# Tuning an antibody against DhaM

The antibody Fv studied here covered a largely helical surface of DhaM, the phosphoryl donor subunit of dihydroxyacetone kinase from Bacillota. That surface combined a hydrophobic patch, several acidic side chains and an adjoining loop and strand. All structures and binding effects were model predictions, and experiments might show something different.

Target sequence: MVGIVVVSHSFDLAKDIKKLCKEIASNAHIAAAGGTEDGRFGTDVKRIIDAINEVYSEDGVIIIFDMGSAYNSAEMAVDCIDECKKDKIEIIDTAFVEGSLTAAVEAGIGKNIDEIKRILNTMCLNKMP

Starting antibody: VH: EVQLVESGGGLVQPGGSLRLSCAASGFTSPDGQDHWVRQSPGKGLEWVARIIVKYNFVRYADSVKGRFTISADTSKNTAYLQMNSLRAEDTAIYYCSRSESRFRRGMEYWGQGTLVTVSS VL: DIQMTQSPILLSASVGDRVTITCRASQDVERKVAWYQQRTNGSPRLLIYSATNLYSGVPSRFSGSRSGTDFTLTISSLQPEDEADYYCQQSYRGTLTFGAGTKVEIK

Modelled complex:
């Protein structure tokens, strides 16, 4: 099953998006990476790496982010993760709420990473810096 | 002004070891990425290794993996490249460079290079 | 392994000419391409980052562009001090690869 990581500047927003996704797709493999190490608004590369490793499988991982600076942190996390995993990880520019819900549902019904990416690209917001 | 100065190059026999240093001045941020890039005589540039000092995350080119180790000492603002099991094809000028990972602007600062010659 | 195929290998031009150097990536690397200048006996110098962004202190005659996996460095009006080797470099997913280089000579 494709794993899903939601990255937000807000710890609580990432957590609540994960919670909402689990309500709709109870079997989804989803992890939240929000906020900084010291609890402020921002992102943490180590938290993103840990979230990727939590949901990683041979089916890959999709990362969805709230804003452009969260993209930079997600990109660094992928740059730093084990080389055997990096090619199965996709960072997708899509609507944060609607895209996360869609990804969770589609992963839960067994869609592969390319099928999900195609759907998520229809909601692209050009958030990548 | 930001400056990077490499040292530790020299002549070494195959199978030998060298440790290169990259001393930085004018830098205050621990968040950058330190790189080593080499250039063989009459050839182009080849990336060798990178460290993100804040997290101690390292990555190596396949050609040096298992033989070279990149590290950093934040108290000395210095990055190192430990080169073991040296081969003739490792002969090159070795540059250190730095990029700001937060801004992702490529390799913004470069040293002058240090020559490593691996020959019998 | 991502290959950066750079062309031409050698370019000879006159002062004032418009010069174009290209790199083709073997796969999608997004906008993660930088361009470097290296003068004889000098260290590399960053010119362009993120495919199109001019680095601070670099003359405005330098520009970068992207079309899919094709990347271009342009010098709008070649100057004598632009005689150098030029390299593209991709940084997609933490793996870095340089092109083979282009030598630009003044006629």
């Amino acid at each position: 099953m494709v794993g899903i990581v939601v990255v937000s500047h807000s710890f609580d927003l990432a957590k609540d998006i994960k919670k909402l996704c689990k309500e709709i797709a109870s079997n989804a493999h989803i992890a939240a990476a929000g906020g900084t190490e010291d609890g402020r608004f921002g992102t943490d590369v180590k938290r993103i790496i840990d979230a990727i490793n939590e949901v990683y499988s041979e089916d890959g991982v999709i990362i969805i982010f709230d804003m452009g600076s969260a993209y930079n942190s997600a990109e660094m996390a992928v740059d730093c993760i084990d080389e055997c995993k990096k090619d199965k990880i996709e960072i997708i520019d899509t609507a944060f709420v609607e895209g996360s819900l869609t990804a969770a549902v589609e992963a839960g019904i067994g869609k592969n990473i390319d099928e999900i990416k195609r759907i998520l690209n229809t909601m692209c917001l050009n958030k990548m810096p | 002004e930001v400056q990077l100065v490499e040292s530790g190059g020299g002549l070494v026999q195959p199978g030998g070891s060298l440790r290169l240093s990259c001393a930085a001045s004018g830098f205050t941020s621990p968040d950058g990425q330190d790189h080593w890039v080499r250039q063989s005589p009459g050839k182009g540039l080849e990336w060798v290794a990178r460290i993100i000092v804040k997290y101690n995350f390292v990555r190596y080119a396949d050609s040096v993996k298992g033989r070279f180790t990149i590290s950093a000492d934040t108290s000395k603002n210095t990055a190192y490249l430990q080169m073991n099991s040296l081969r003739a094809e490792d002969t090159a000028i070795y540059y250190c460079s730095r990029s700001e990972s937060r801004f992702r602007r490529g390799m913004e600062y470069w040293g002058q290079g240090t020559l490593v010659t691996v020959s019998s | 392994d991502i290959q950066m195929t750079q062309s031409p290998i050698l370019l000879s031009a006159s002062v004032g000419d418009r010069v174009t150097i290209t790199c083709r990536a073997s796969q999608d690397v997004e906008r993660k391409v930088a361009w470097y200048q290296q003068r004889t006996n000098g260290s590399p110098r960053l010119l362009i980052y993120s495919a199109t962004n001019l680095y601070s202190g670099v003359p405005s005659r330098f520009s970068g562009s992207r079309s899919g996996t094709d990347f271009t460095l342009t010098i709008s009006s070649l100057q004598p001090e632009d005689e150098a080797d030029y390299y593209c470099q991709q940084s997609y997913r933490g793996t870095l690869t340089f092109g083979a280089g282009t030598k630009v000579e003044i006629k």

Numbering is sequential along each chain. Antibody residues are marked heavy or light; all others belong to the target. Each step was compared with the baseline, the best design up to that point.

## Step 1: light G94Y

With light G94Y, predicted binding went down. The glycine, in CDR-L3, had hydrogen-bonded to Asp79 through its backbone. The variant could not be placed reliably, so crowding by the ring was only a possible cause.

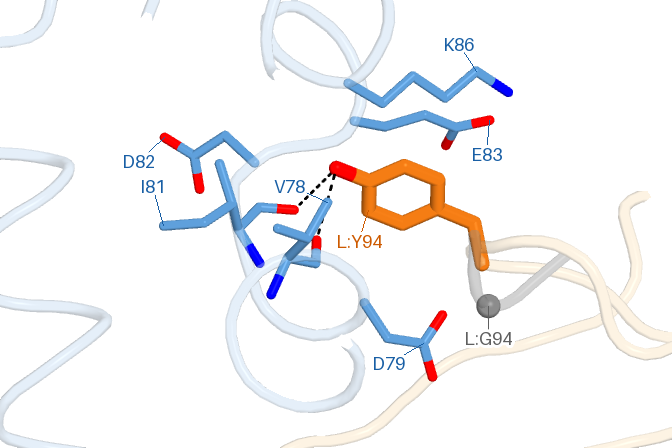
Light G94Y near Asp79 and Lys86, with the old side chain gray, the new one orange and target residues blue. In every panel, a dashed line is a polar contact in that particular model; a bond that most other predictions lack is treated as absent in the text.

## Step 2: light R93I

If light R93I was made, binding was likely to be far poorer. This CDR-L3 arginine had packed against Val78, hydrogen-bonded to the backbone of Lys86 and Ile89, and formed a salt bridge with Glu90. The new pose was uncertain, but isoleucine's side chain could supply none of those polar interactions.

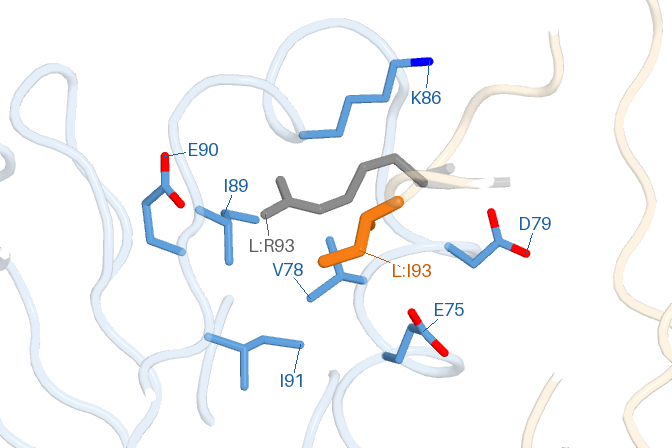
Light R93I with Val78, Lys86, Ile89 and Glu90.

## Step 3: heavy Y55F

Judged against the baseline, the heavy Y55F variant's predicted hold was looser. The CDR-H2 tyrosine had rested against Val45. Its hydroxyl had no identified partner and the variant's placement was doubtful, so the contacts left the loss unexplained.

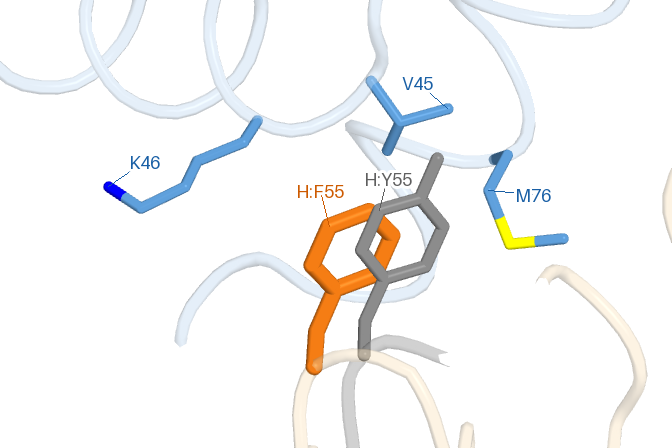
Heavy Y55F beside Val45, Lys46 and Met76.

## Step 4: light R93Q

On this prediction, light R93Q would make binding weaker, though the drop was smaller than with isoleucine. No dependable pose emerged. Glutamine could still donate hydrogen bonds, but perhaps lacked the reach and charge that had suited the Lys86 and Ile89 backbone.

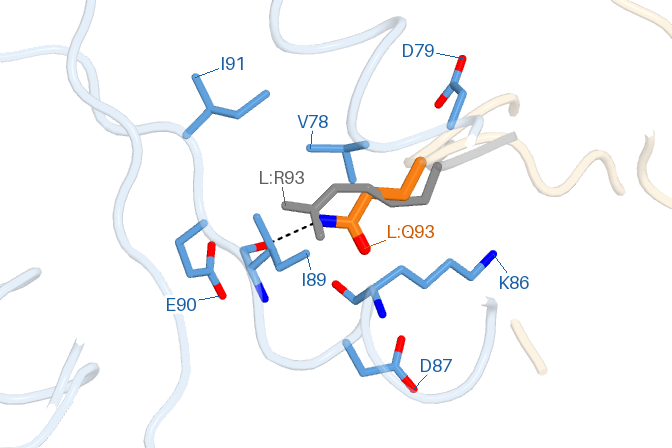
Light R93Q with Val78, Lys86, Ile89 and Glu90.

## Step 5: heavy R59T

Once heavy R59T was made, the modelled interaction was undermined. Despite lying near the like-charged Lys86, this CDR-H2 arginine had hydrogen-bonded to the backbone of Asp79 and Ile81. Threonine was probably too short to do so, although its position remained unresolved.

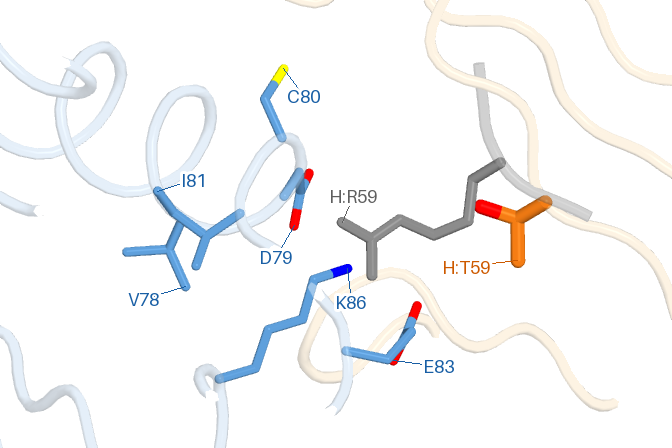
Heavy R59T near Asp79, Ile81 and Lys86.

## Step 6: heavy Y55F and heavy F57Y

When heavy Y55F and F57Y were combined, predicted binding fell. The original CDR-H2 rings had covered Val45, Ile49 and Cys80, and the variant had no trustworthy pose. Since Y55F had already done poorly alone, the effect of F57Y stayed unclear.

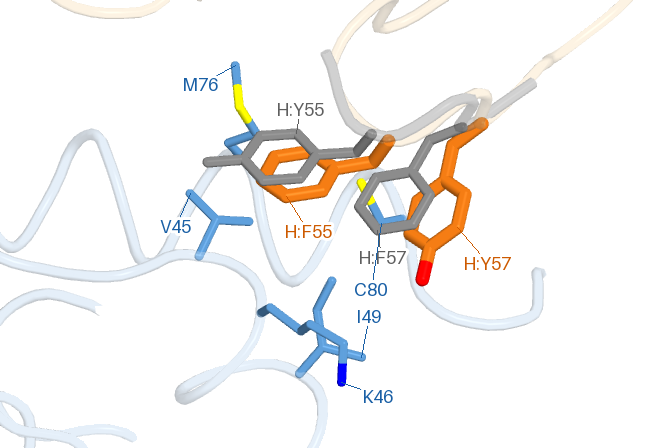
Heavy Y55F and F57Y beside Val45, Ile49 and Cys80.

## Step 7: heavy S101N

With heavy S101N, binding was likely to be comparable, and the baseline was retained. Serine and asparagine alike only grazed Met76 from CDR-H3. Exchanging small polar groups apparently offered little to this hydrophobic neighbour.

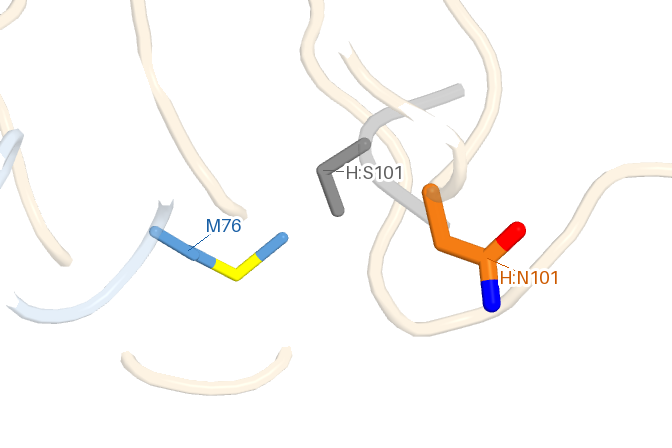
Heavy S101N beside Met76.

## Step 8: heavy F57S

Against the baseline, heavy F57S gave a far firmer predicted hold and was carried forward. Phenylalanine had packed against Ile49 and Cys80. Serine gave up Ile49, kept Cys80 and added a hydrogen bond to the Cys80 backbone.

Heavy Tyr55 now reached Cys80 too, while heavy Arg59 packed against Glu83 and was no longer close to Lys86. Light Arg93 lost its Glu90 salt bridge. A small polar residue seemed to let CDR-H2 settle more snugly than a ring did.

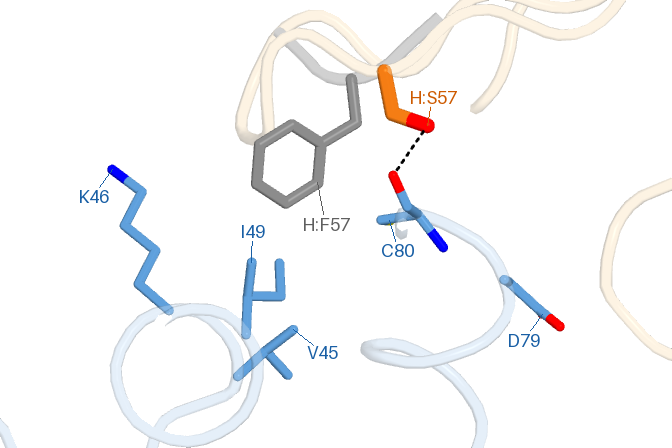
Heavy F57S with Ile49, Asp79 and Cys80.

## Step 9: light E30R

On this prediction, light E30R would strengthen binding, so it joined the baseline. The CDR-L1 glutamate had hydrogen-bonded to Tyr71 but sat near the equally negative Glu75. Arginine instead lay against Met128, and relief of charge repulsion plausibly helped. Elsewhere, light Arg93 gained a backbone hydrogen bond to Asp79, and heavy Arg104 stopped packing against Glu75.

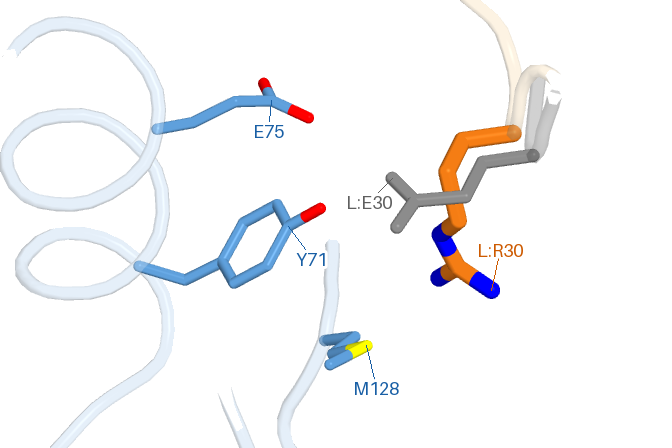
Light E30R with Tyr71, Glu75 and Met128.

## Step 10: light K32R

After light K32R, the computed interaction was about the same, and lysine stayed. Both side chains reached from CDR-L1 to pack against Glu75 and form a salt bridge with it. Arginine also paired with Asp79, without evident benefit, suggesting that either positive residue sufficed.

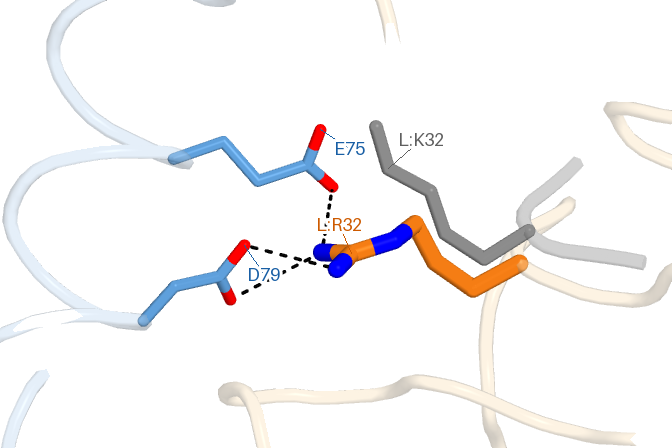
Light K32R with Glu75 and Asp79.

## Step 11: heavy R59S and heavy F103E

With heavy R59S and F103E together, predicted binding declined. Serine barely reached Glu83 and lacked the arginine's hydrogen bonds to the backbone of Val78, Asp79 and Ile81. Heavy position 103, in CDR-H3, made no lasting contact before or after.

Heavy Ser57 also lost its Cys80 hydrogen bond and light Lys32 its Glu75 packing, although light Arg93 gained a backbone bond to Lys86. Shortening heavy Arg59 was a plausible cause, consistent with step 5, but an added negative charge near this acidic surface could also have contributed.

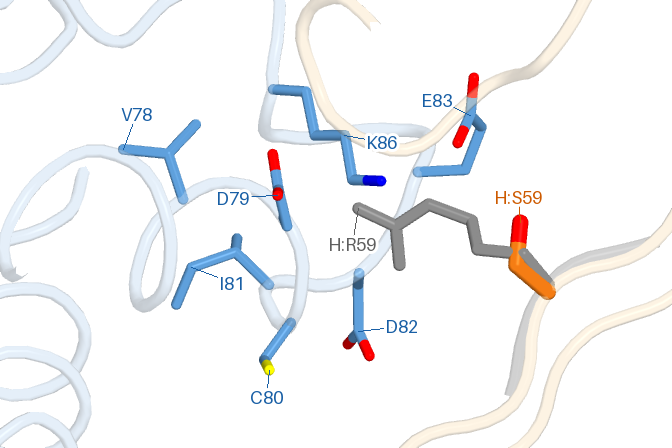
Heavy R59S with Val78, Asp79, Ile81 and Glu83.

## Step 12: heavy S101L and light R93K

If heavy S101L and light R93K were both made, binding was likely to be better, and the pair entered the baseline. Leucine packed against Met76, where serine had no stable contact. Lysine kept the Val78 packing and the hydrogen bonds to the Lys86 and Ile89 backbone, added packing against Lys86, and lost the backbone bond to Asp79.

Neither mutation was tested alone, so the credit could not be divided. Unlike isoleucine and glutamine, however, lysine preserved a long, positive side chain.

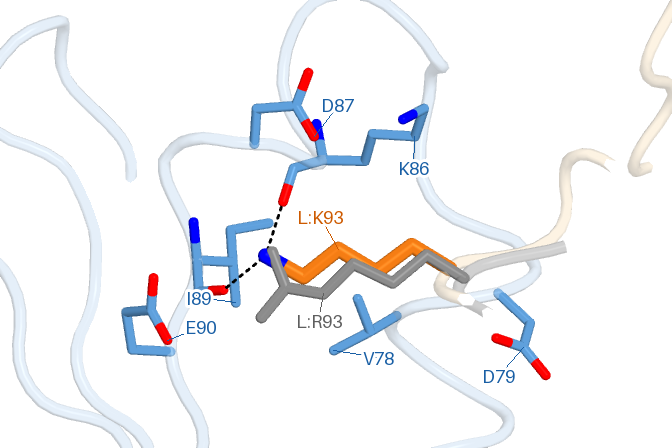
Light R93K with Val78, Lys86 and Ile89.

## Step 13: heavy R104A

The heavy R104A variant's predicted hold was neither firmer nor looser, leaving the baseline unchanged. This CDR-H3 arginine had initially formed salt bridges with Glu75 and Asp79, but by now only packed against Met76. Alanine lost that contact while light Lys93 gained a backbone bond to Asp79, suggesting that the arginine had become dispensable.

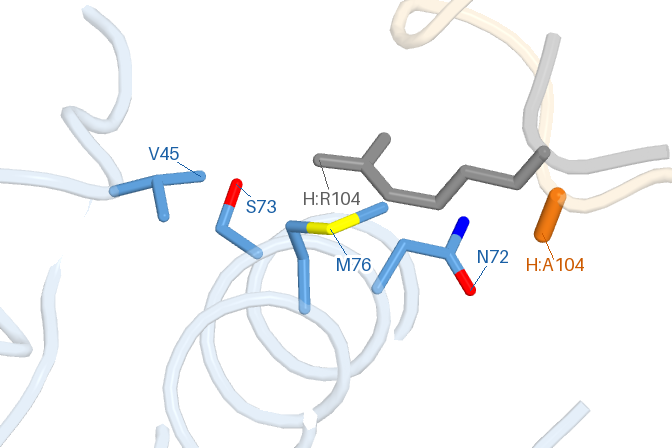
Heavy R104A near Asn72 and Met76.

## Step 14: heavy Y55W and light K32Y

Once heavy Y55W and light K32Y were made, the modelled interaction was severely undermined. Tryptophan kept the contacts with Val45, Ile49, Met76 and Cys80 and added Lys46. Light Tyr32 still packed against Glu75, but offered a hydrogen bond to it in place of salt bridges with Glu75 and Asp79.

Heavy Leu101 and Arg104 both left Met76, and light Arg30 left Met128. The bulkier ring, the lost charge or both may have shifted the interface.

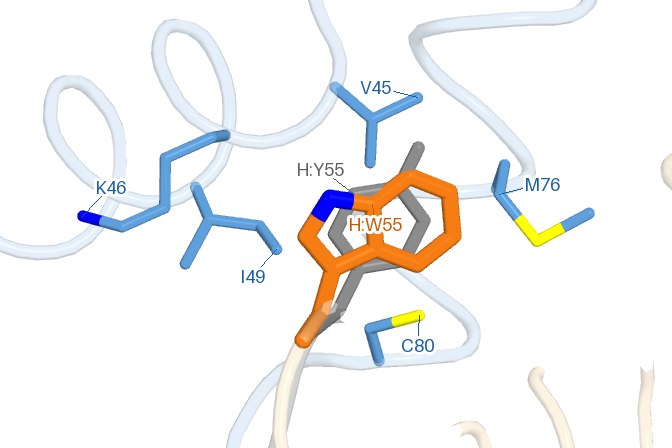
Heavy Y55W with Val45, Lys46, Ile49, Met76 and Cys80.

## The resulting design

The best design came from step 12 and carried heavy F57S and S101L with light E30R and R93K. Its predicted binding was far better than at the start, and its interface was modelled with confidence.

Final antibody: VH: EVQLVESGGGLVQPGGSLRLSCAASGFTSPDGQDHWVRQSPGKGLEWVARIIVKYNSVRYADSVKGRFTISADTSKNTAYLQMNSLRAEDTAIYYCSRSELRFRRGMEYWGQGTLVTVSS VL: DIQMTQSPILLSASVGDRVTITCRASQDVRRKVAWYQQRTNGSPRLLIYSATNLYSGVPSRFSGSRSGTDFTLTISSLQPEDEADYYCQQSYKGTLTFGAGTKVEIK

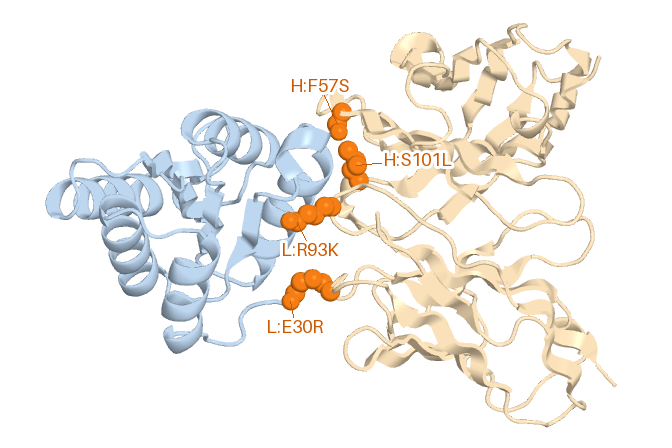
The final complex, with the target pale blue, the antibody pale orange and side chains that differ from the start as orange spheres.

## What this target wants

The predictions favored heavy Tyr55 over the hydrophobic patch of Val45, Ile49, Met76 and Cys80, with a small hydrogen-bonding serine at heavy 57. Heavy Leu101 suited Met76, though its benefit was seen only alongside light R93K.

Around the acidic helix and adjoining loop, they favored long, positive side chains: arginine at light 30, lysine or arginine at light 32 for Glu75 and Asp79, heavy Arg59 for the Asp79 and Ile81 backbone, and lysine or arginine at light 93 for the Lys86 and Ile89 backbone. Heavy 104 tolerated alanine.

They argued against a negative charge near Glu75, shortening heavy 59, a neutral residue at light 93, tyrosine in place of light Gly94, phenylalanine at heavy 55 or 57, and combining heavy Trp55 with light Tyr32.